The target is a RidA family protein from Pseudomonadota.

Target sequence: MARTALILGKPLEITVPFSLGVTSSGRLLHTAGITARDAEGEVVGEGDMRAQVAQCFANLADILEHAATSFDKVVKFTIFTTDIDRFNRDTRDIRFPYFSGRPAATLVEVRRLVDPRMLVEIEAIVCLD

Starting nanobody, numbered sequentially along the chain: QVQLVESGGGLVQAGGSLRLSCAASGSLDSLNVRGWYRQAPGKQRDFLAVINYKGETAYADSVKGRFTISRDNAKNTAYLQMNSLKVEDTAVYYCAAMEYGGFTFDYWGQGTQVTVSS

The predicted pose of the binder on its target:
Amino acid sequence: MARTALILGKPLEITVPFSLGVTSSGRLLHTAGITARDAEGEVVGEGDMRAQVAQCFANLADILEHAATSFDKVVKFTIFTTDIDRFNRDTRDIRFPYFSGRPAATLVEVRRLVDPRMLVEIEAIVCLD
Amino acid sequence: QVQLVESGGGLVQAGGSLRLSCAASGSLDSLNVRGWYRQAPGKQRDFLAVINYKGETAYADSVKGRFTISRDNAKNTAYLQMNSLKVEDTAVYYCAAMEYGGFTFDYWGQGTQVTVSS
Repeated sequence: MARTALILGKPLEITVPFSLGVTSSGRLLHTAGITARDAEGEVVGEGDMRAQVAQCFANLADILEHAATSFDKVVKFTIFTTDIDRFNRDTRDIRFPYFSGRPAATLVEVRRLVDPRMLVEIEAIVCLD
Repeated sequence: QVQLVESGGGLVQAGGSLRLSCAASGSLDSLNVRGWYRQAPGKQRDFLAVINYKGETAYADSVKGRFTISRDNAKNTAYLQMNSLKVEDTAVYYCAAMEYGGFTFDYWGQGTQVTVSS
């Protein structure tokens, strides 16, 4: 399995939890956009950014376990949120462990997600094997 | 609430040295990143230096070799040692902090003036 987080020597690289780029080869898992829904499809933690982020990562963990891979093999996270300040400031401790492999990352604010109760949606590209 | 207070600014002759301090108070997580920036009148704020919780450092090319960032975790303080100062280094100097895991600096000081005279 060849997964390499790039190091360009730029100051930004020692301030943020993500790599500016990650190269990979072999089979890749592409997840759907994962939201804070439970197994029955109900949105968990309405109005609660911390609860929704925790649920998104729990749902991602289920997918990664099924695919026999792990968060340290994530190539890239893409994160959509309806409140970027609350996400960035209030969920650092929850999301930090899942960035251990220093994946590439995109974080953007969007006007809304498919259900107005959803505050966050996360998709991942993950190395298999 | 986190507050950052810069100190150590002032007037210095070209070729001289100055040491800035940035004390943090409040609930800043111990796994934090500290940075220094400056802004001259009519110019954009410029990045100078950053130090993370592991002690790794990075510098802007314009100050590499002349400026050194350091930290004292027991005092919750970051420092900027500025040597071989030039008139072009005249600016308001700001310190910044973020908790590790954040995507951008969240906390900023009010700034301290550094004036380098010929």

All structures and outcomes here are computed predictions of the binding interface, and none was measured.

## Step 1: N52F

The first swap was N52F in the binder's CDR2, where the asparagine hydrogen-bonded to the backbone of target I14. As long as N52F was included, the binder was predicted to fall far short of the running best, at this point the starting design.

The variant had no reliable docked structure. Phenylalanine's side chain cannot make that hydrogen bond and needs more room, and either could explain the drop.

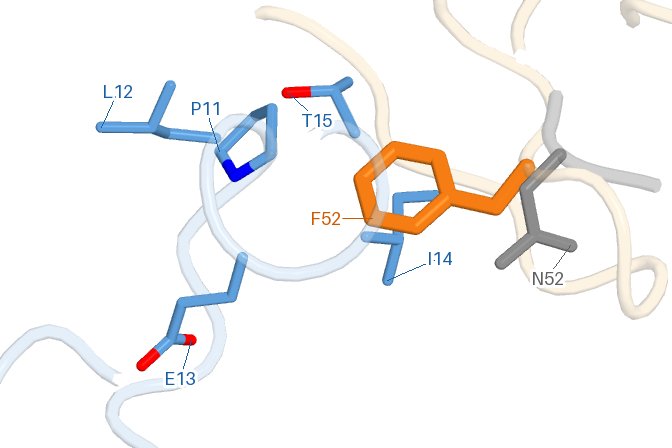
N52F laid onto the earlier pose near target P11, I14 and T15, with the old side chain gray, the new one orange and target residues blue. Only one of the repeated predictions is pictured each time, with dashes for its possible hydrogen bonds; the discussion ignores those that don't recur across predictions.

## Step 2: D29P + G101R + F103P

Binder D29, in CDR1, formed a salt bridge with target R92. In CDR3, G101 grazed target P17 and F96, and F103 grazed N88. The computed verdict on D29P + G101R + F103P was a large loss.

No dependable pose emerged. The swaps removed a charge pair, stiffened two loops with proline and brought arginine toward an arginine-rich surface, so there were several suspects.

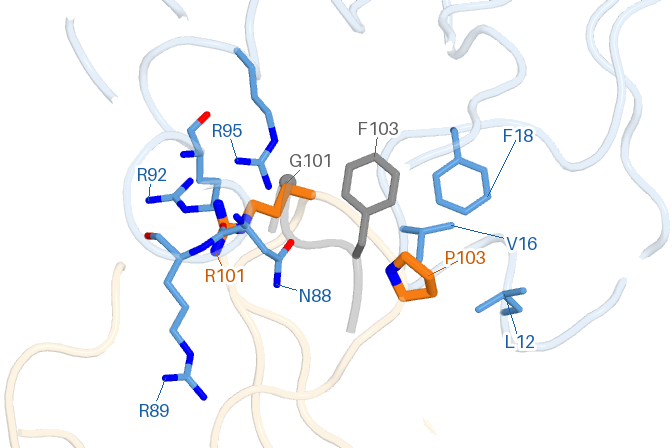
G101R and F103P laid onto the earlier pose near target N88, R92 and R95.

## Step 3: Y59S

Y59S shrank a CDR2 tyrosine that had no consistent contact with the target. This variant was predicted to bind much like the running best, which stayed in place.

The serine made no lasting contact either, suggesting that the ring had contributed little to the interface.

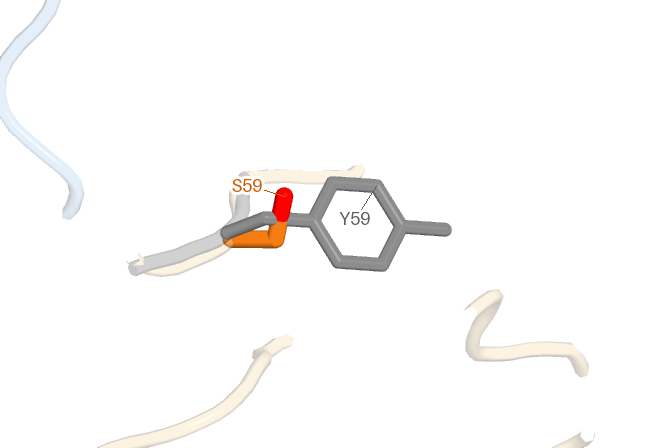
Y59S, with no target residue close enough to draw.

## Step 4: Y59L + Y100L + G101K

Binder Y100 lay against target V16, P17 and F96, and its backbone hydrogen-bonded to R92. G101 brushed P17 and F96, while Y59 stood clear. With Y59L + Y100L + G101K, the binder was expected to trail the running best badly.

Its placement was uncertain. Since position 59 had tolerated serine, the CDR3 swaps seemed the likelier cause, though neither was isolated.

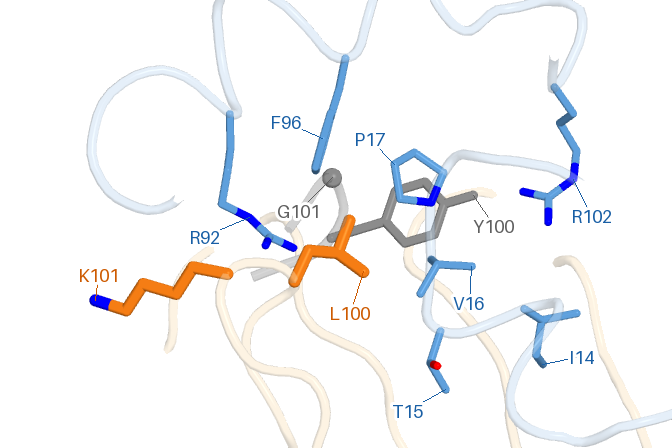
Y100L and G101K near target V16, P17, R92 and F96.

## Step 5: E99F

E99F replaced a CDR3 glutamate that rested against target R92 and formed a salt bridge with it. The computed verdict was a gain, and this became the running best.

The new ring lay against target R89 and R92, while binder Y100 lost its backbone hydrogen bond to R92. Arginine offers a flat charged tip and a greasy stem, both good partners for an aromatic ring. That contact may have been worth more than an exposed salt bridge, which competes with water.

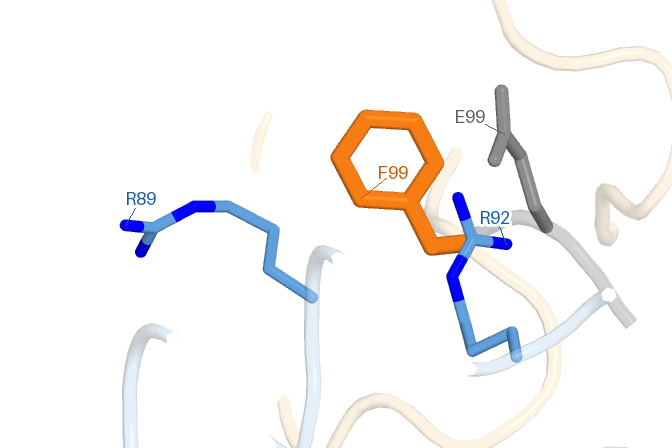
E99F beside target R89 and R92.

## Step 6: D29E + Y100R + G102T

Binder D29 leaned on target R92 and paired with its charge. Y100 now covered target T15, V16, P17 and F96, hydrogen-bonding to V16's backbone, and G102 skimmed T15, V16 and N88. D29E + Y100R + G102T was predicted to bind far more loosely.

There was no trustworthy pose to inspect. Arginine may have been a poor match for the largely nonpolar patch around binder position 100, but the other swaps could also have mattered.

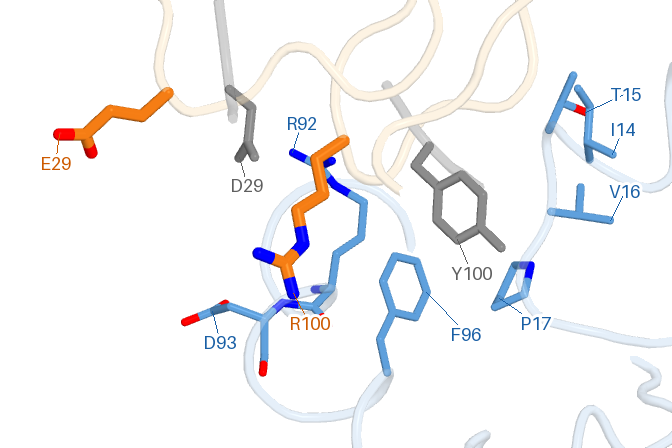
Y100R and D29E laid onto the earlier pose near target V16, P17, R92 and F96.

## Step 7: E56D + M98F + Y100G

Binder E56, in CDR2, touched target I14, and M98, in CDR3, touched T15. Y100 spanned T15 through P17 and F96. Carrying E56D + M98F + Y100G, the binder was predicted to underperform the running best by a wide margin.

D56 and F98 kept their predecessors' partners, but G100 only brushed target N88 and R92. Binder G101 lost a backbone-to-backbone hydrogen bond with T15, although F103 reached target F18. Glycine may have left the loop too floppy, with nothing at position 100 to meet F96.

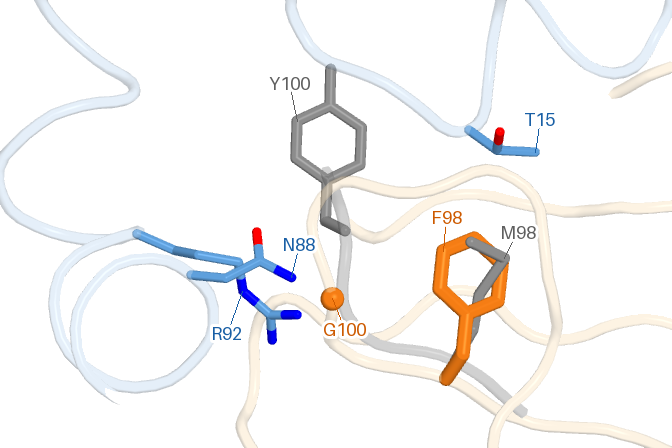
Y100G and M98F near target T15, N88 and R92.

## Step 8: L31K + Y100A + G102S

The backbone of binder L31, in CDR1, hydrogen-bonded to target R92. Y100 still covered its nonpolar patch, and G102 lightly touched T15, V16 and N88. L31K + Y100A + G102S came out as a predicted gain, and all three swaps joined E99F in the running best.

A100 kept contact with target F96, which K31 grazed, and S102 skimmed V16, P17, N88, R92 and R95. Elsewhere, binder Y53 met F96, N52 settled against I14, and G101's backbone traded its hydrogen bond with T15 for one with R95. D29 lost its hold on R92, salt bridge included.

Binder F103 was now nestled among target P17, F18, F99, A105 and L107. A smaller residue at 100 may have let CDR3 reseat, though no swap could take sole credit.

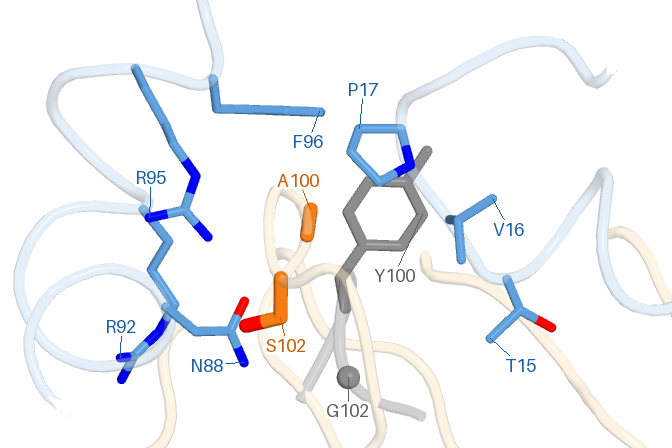
Y100A and G102S near target V16, P17, R92, R95 and F96.

## Step 9: F99L + F103Y + T104N

In CDR3, binder F99 rested on target R92 and T104 grazed N88. F103 occupied its hydrophobic pocket, with a backbone hydrogen bond to N88. F99L + F103Y + T104N was modelled as binding much more weakly.

The complex could not be placed with confidence. Losing the ring beside R92 or burying a hydroxyl in the pocket could each have been costly.

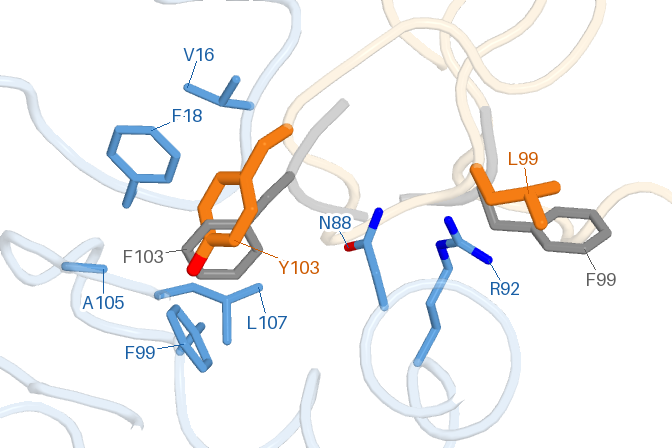
F103Y and F99L near target F18, R92, F99 and L107.

## Step 10: G101T

G101T added a branched side chain where the binder's backbone hydrogen-bonded to target R95. As long as it was included, the binder was predicted to lag far behind the running best.

T101 kept that bond, added one to R92's backbone and touched R92 and F96. Binder K31 also reached F96, but A100 lost it, and N52 stopped resting against I14. The extra bulk may have pushed the loop out of a better fit.

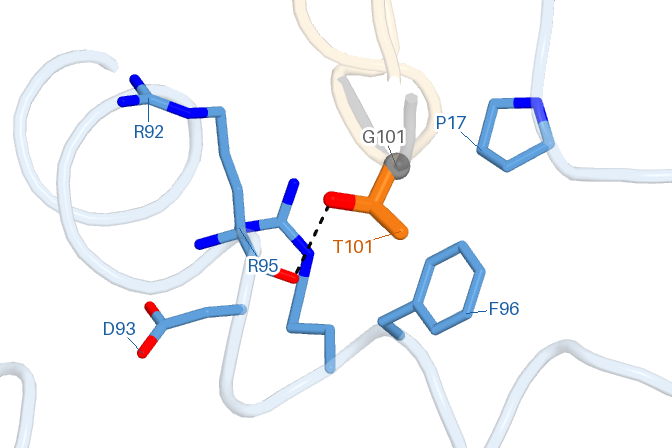
G101T near target R92, R95 and F96.

## Step 11: G101L

G101L put a larger, greasier side chain on the same glycine, whose backbone bonded to target R95. The computed verdict was a heavy loss.

L101 kept the bond and pressed against target P17, R92, R95 and F96. Binder V50 gained T15, but Y53 and A100 lost F96, and F105 lost T15. As with threonine, new contacts displaced old ones, suggesting that this spot suited glycine's small size or backbone freedom.

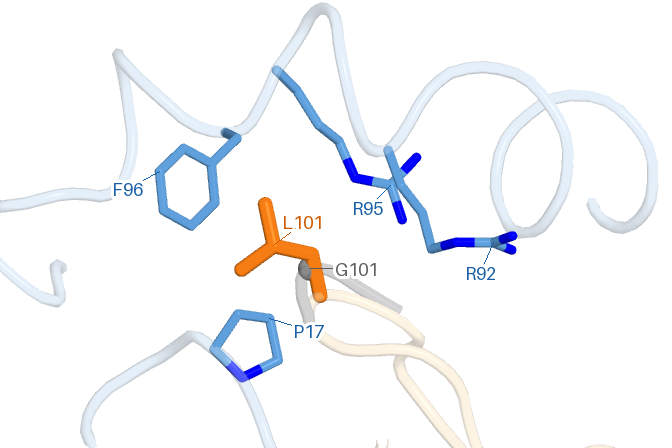
G101L near target P17, R92, R95 and F96.

## Step 12: Y59F

Y59F removed the hydroxyl from a binder tyrosine that now just reached target P11. Predicted binding was about the same, and the swap was not kept.

Phenylalanine made the same glancing contact, consistent with a position at the edge of the interface.

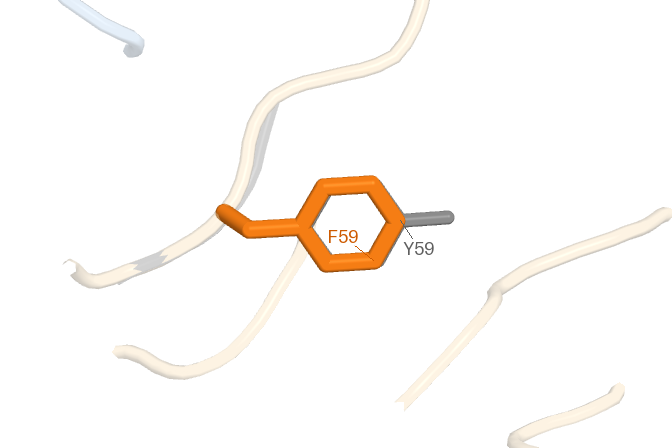
Y59F, with no target residue near enough to show.

## Step 13: Y59R + T104N + D106Y

Binder D106, in CDR3, hydrogen-bonded to target N88. T104 brushed the same residue, and Y59 brushed P11. With Y59R + T104N + D106Y, the binder was expected to do far worse than the running best.

No convincing pose was found. D106Y removed the clearest contact, along with a negative charge near the target's arginines, making it a plausible but unproven cause.

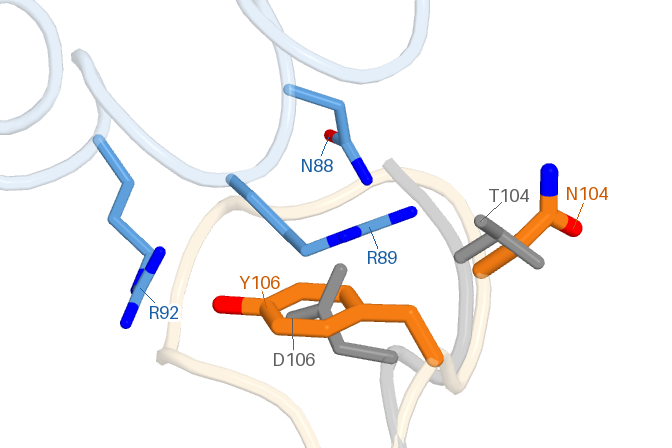
D106Y and T104N laid onto the earlier pose near target N88, R89 and R92.

## Step 14: F99E + A100R + S102Y

Binder F99 lay on target R92, A100 met F96, and S102 sat lightly between the V16–P17 loop and the helix bearing R95. The predicted verdict on F99E + A100R + S102Y was a steep loss.

The docking was unreliable. These swaps undid the change from step 5 and put large side chains in two small positions, probably crowding the loop.

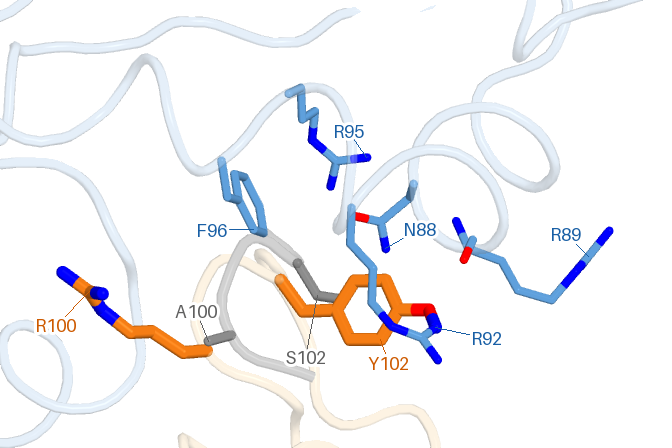
S102Y and A100R near target N88, R92, R95 and F96.

## Step 15: S102G

S102G restored the binder's original glycine where serine skimmed target V16, P17, N88, R92 and R95. It was predicted to bind just like the running best, which kept its serine.

Glycine brushed the same residues. Binder F99 gained target D93 and F96, while N52 no longer rested against I14. The tie suggested that step 8's gain owed more to L31K, Y100A or both.

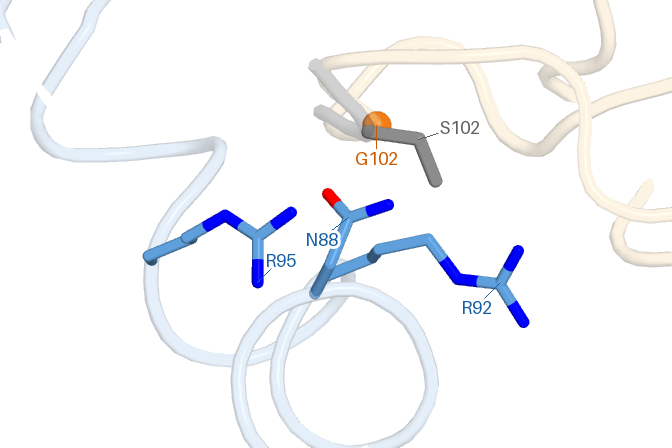
S102G near target N88, R92 and R95.

## Step 16: Y107F

Y107F trimmed a CDR3 tyrosine that made faint contact with target R92. With this swap, the binder was predicted to track the running best closely, and it was not carried forward.

F107 had no consistent partner, and binder N52 again eased away from target I14. The hydroxyl apparently mattered little.

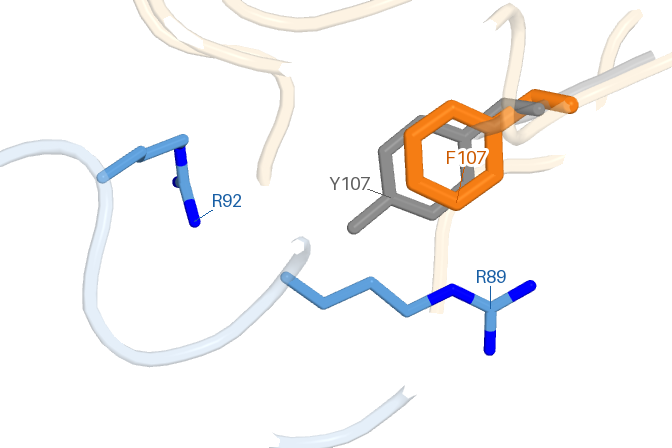
Y107F near target R89 and R92.

## Step 17: F99L + S102K + F103W

Binder F99 sat against target R92, S102 lay close to R92 and R95, and F103 filled the pocket by F18 and L107. F99L + S102K + F103W drew a computed verdict of a large loss.

The pose was too uncertain to read. Tryptophan may have overfilled the pocket, lysine may have been repelled by the arginines, and leucine could not stack like a ring.

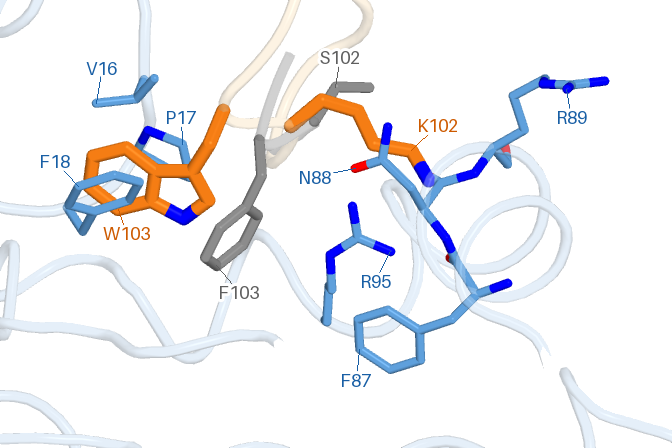
F103W and S102K laid onto the earlier pose near target P17, F18, N88 and R95.

## Step 18: Y53R + M98E + F103Y

Binder Y53, in CDR2, touched target F96, M98 touched T15, and F103 held its pocket. Y53R + M98E + F103Y was predicted to bind far less tightly than the running best.

No credible pose resulted. Each swap made a packing residue more polar, which probably suited these surfaces poorly, though their shares could not be separated.

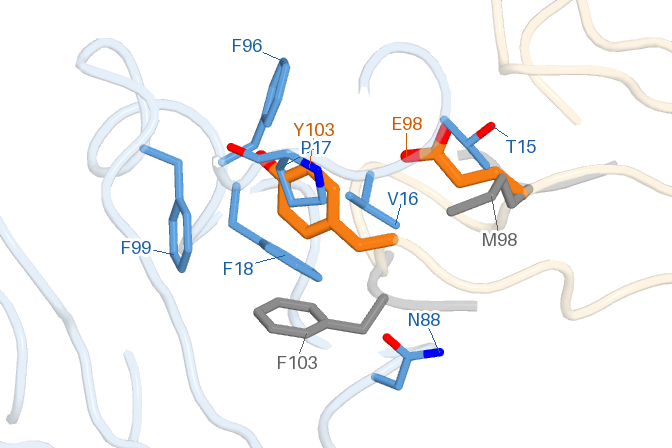
F103Y and M98E laid onto the earlier pose near target T15, P17, F18 and F99.

## What this target wants

The best design overall came from step 8 and carried L31K + E99F + Y100A + G102S. It was predicted to bind far better than the start, with moderate confidence in the modelled interface.

Final sequence: QVQLVESGGGLVQAGGSLRLSCAASGSLDSKNVRGWYRQAPGKQRDFLAVINYKGETAYADSVKGRFTISRDNAKNTAYLQMNSLKVEDTAVYYCAAMFAGSFTFDYWGQGTQVTVSS

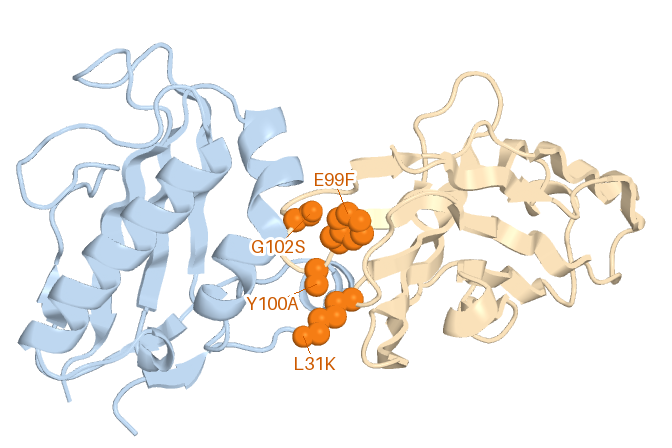
The final complex, with the target pale blue, the binder pale orange and side chains that differ from the start as orange spheres.

The predictions favor an interface led by CDR3. On the binder, they favor an aromatic ring at 99 against target R92, glycine at 101 beside R95, and a small residue at 102. Alanine at 100 met target F96, though it was only tested alongside other swaps. Binder F103 filled the pocket of target P17, F18, F99, A105 and L107, and it and D106 hydrogen-bonded to N88. Every variant replacing either fared much worse, always with other changes present.

Around that core, the models favor keeping binder N52 for its hydrogen bond to target I14's backbone. Binder F47, V50, E56 and A58 covered target P11 and I14, while V33, M98 and F105 met T15, and Y53 met F96. Binder positions 59 and 107 tolerated the single swaps tried.

The predictions argue against a ring at 52, a side chain at 101 and, less directly, positive charges at 100 through 102. They favor a compact loop that fits between the target's nonpolar patches and arginines, even at the price of salt bridges.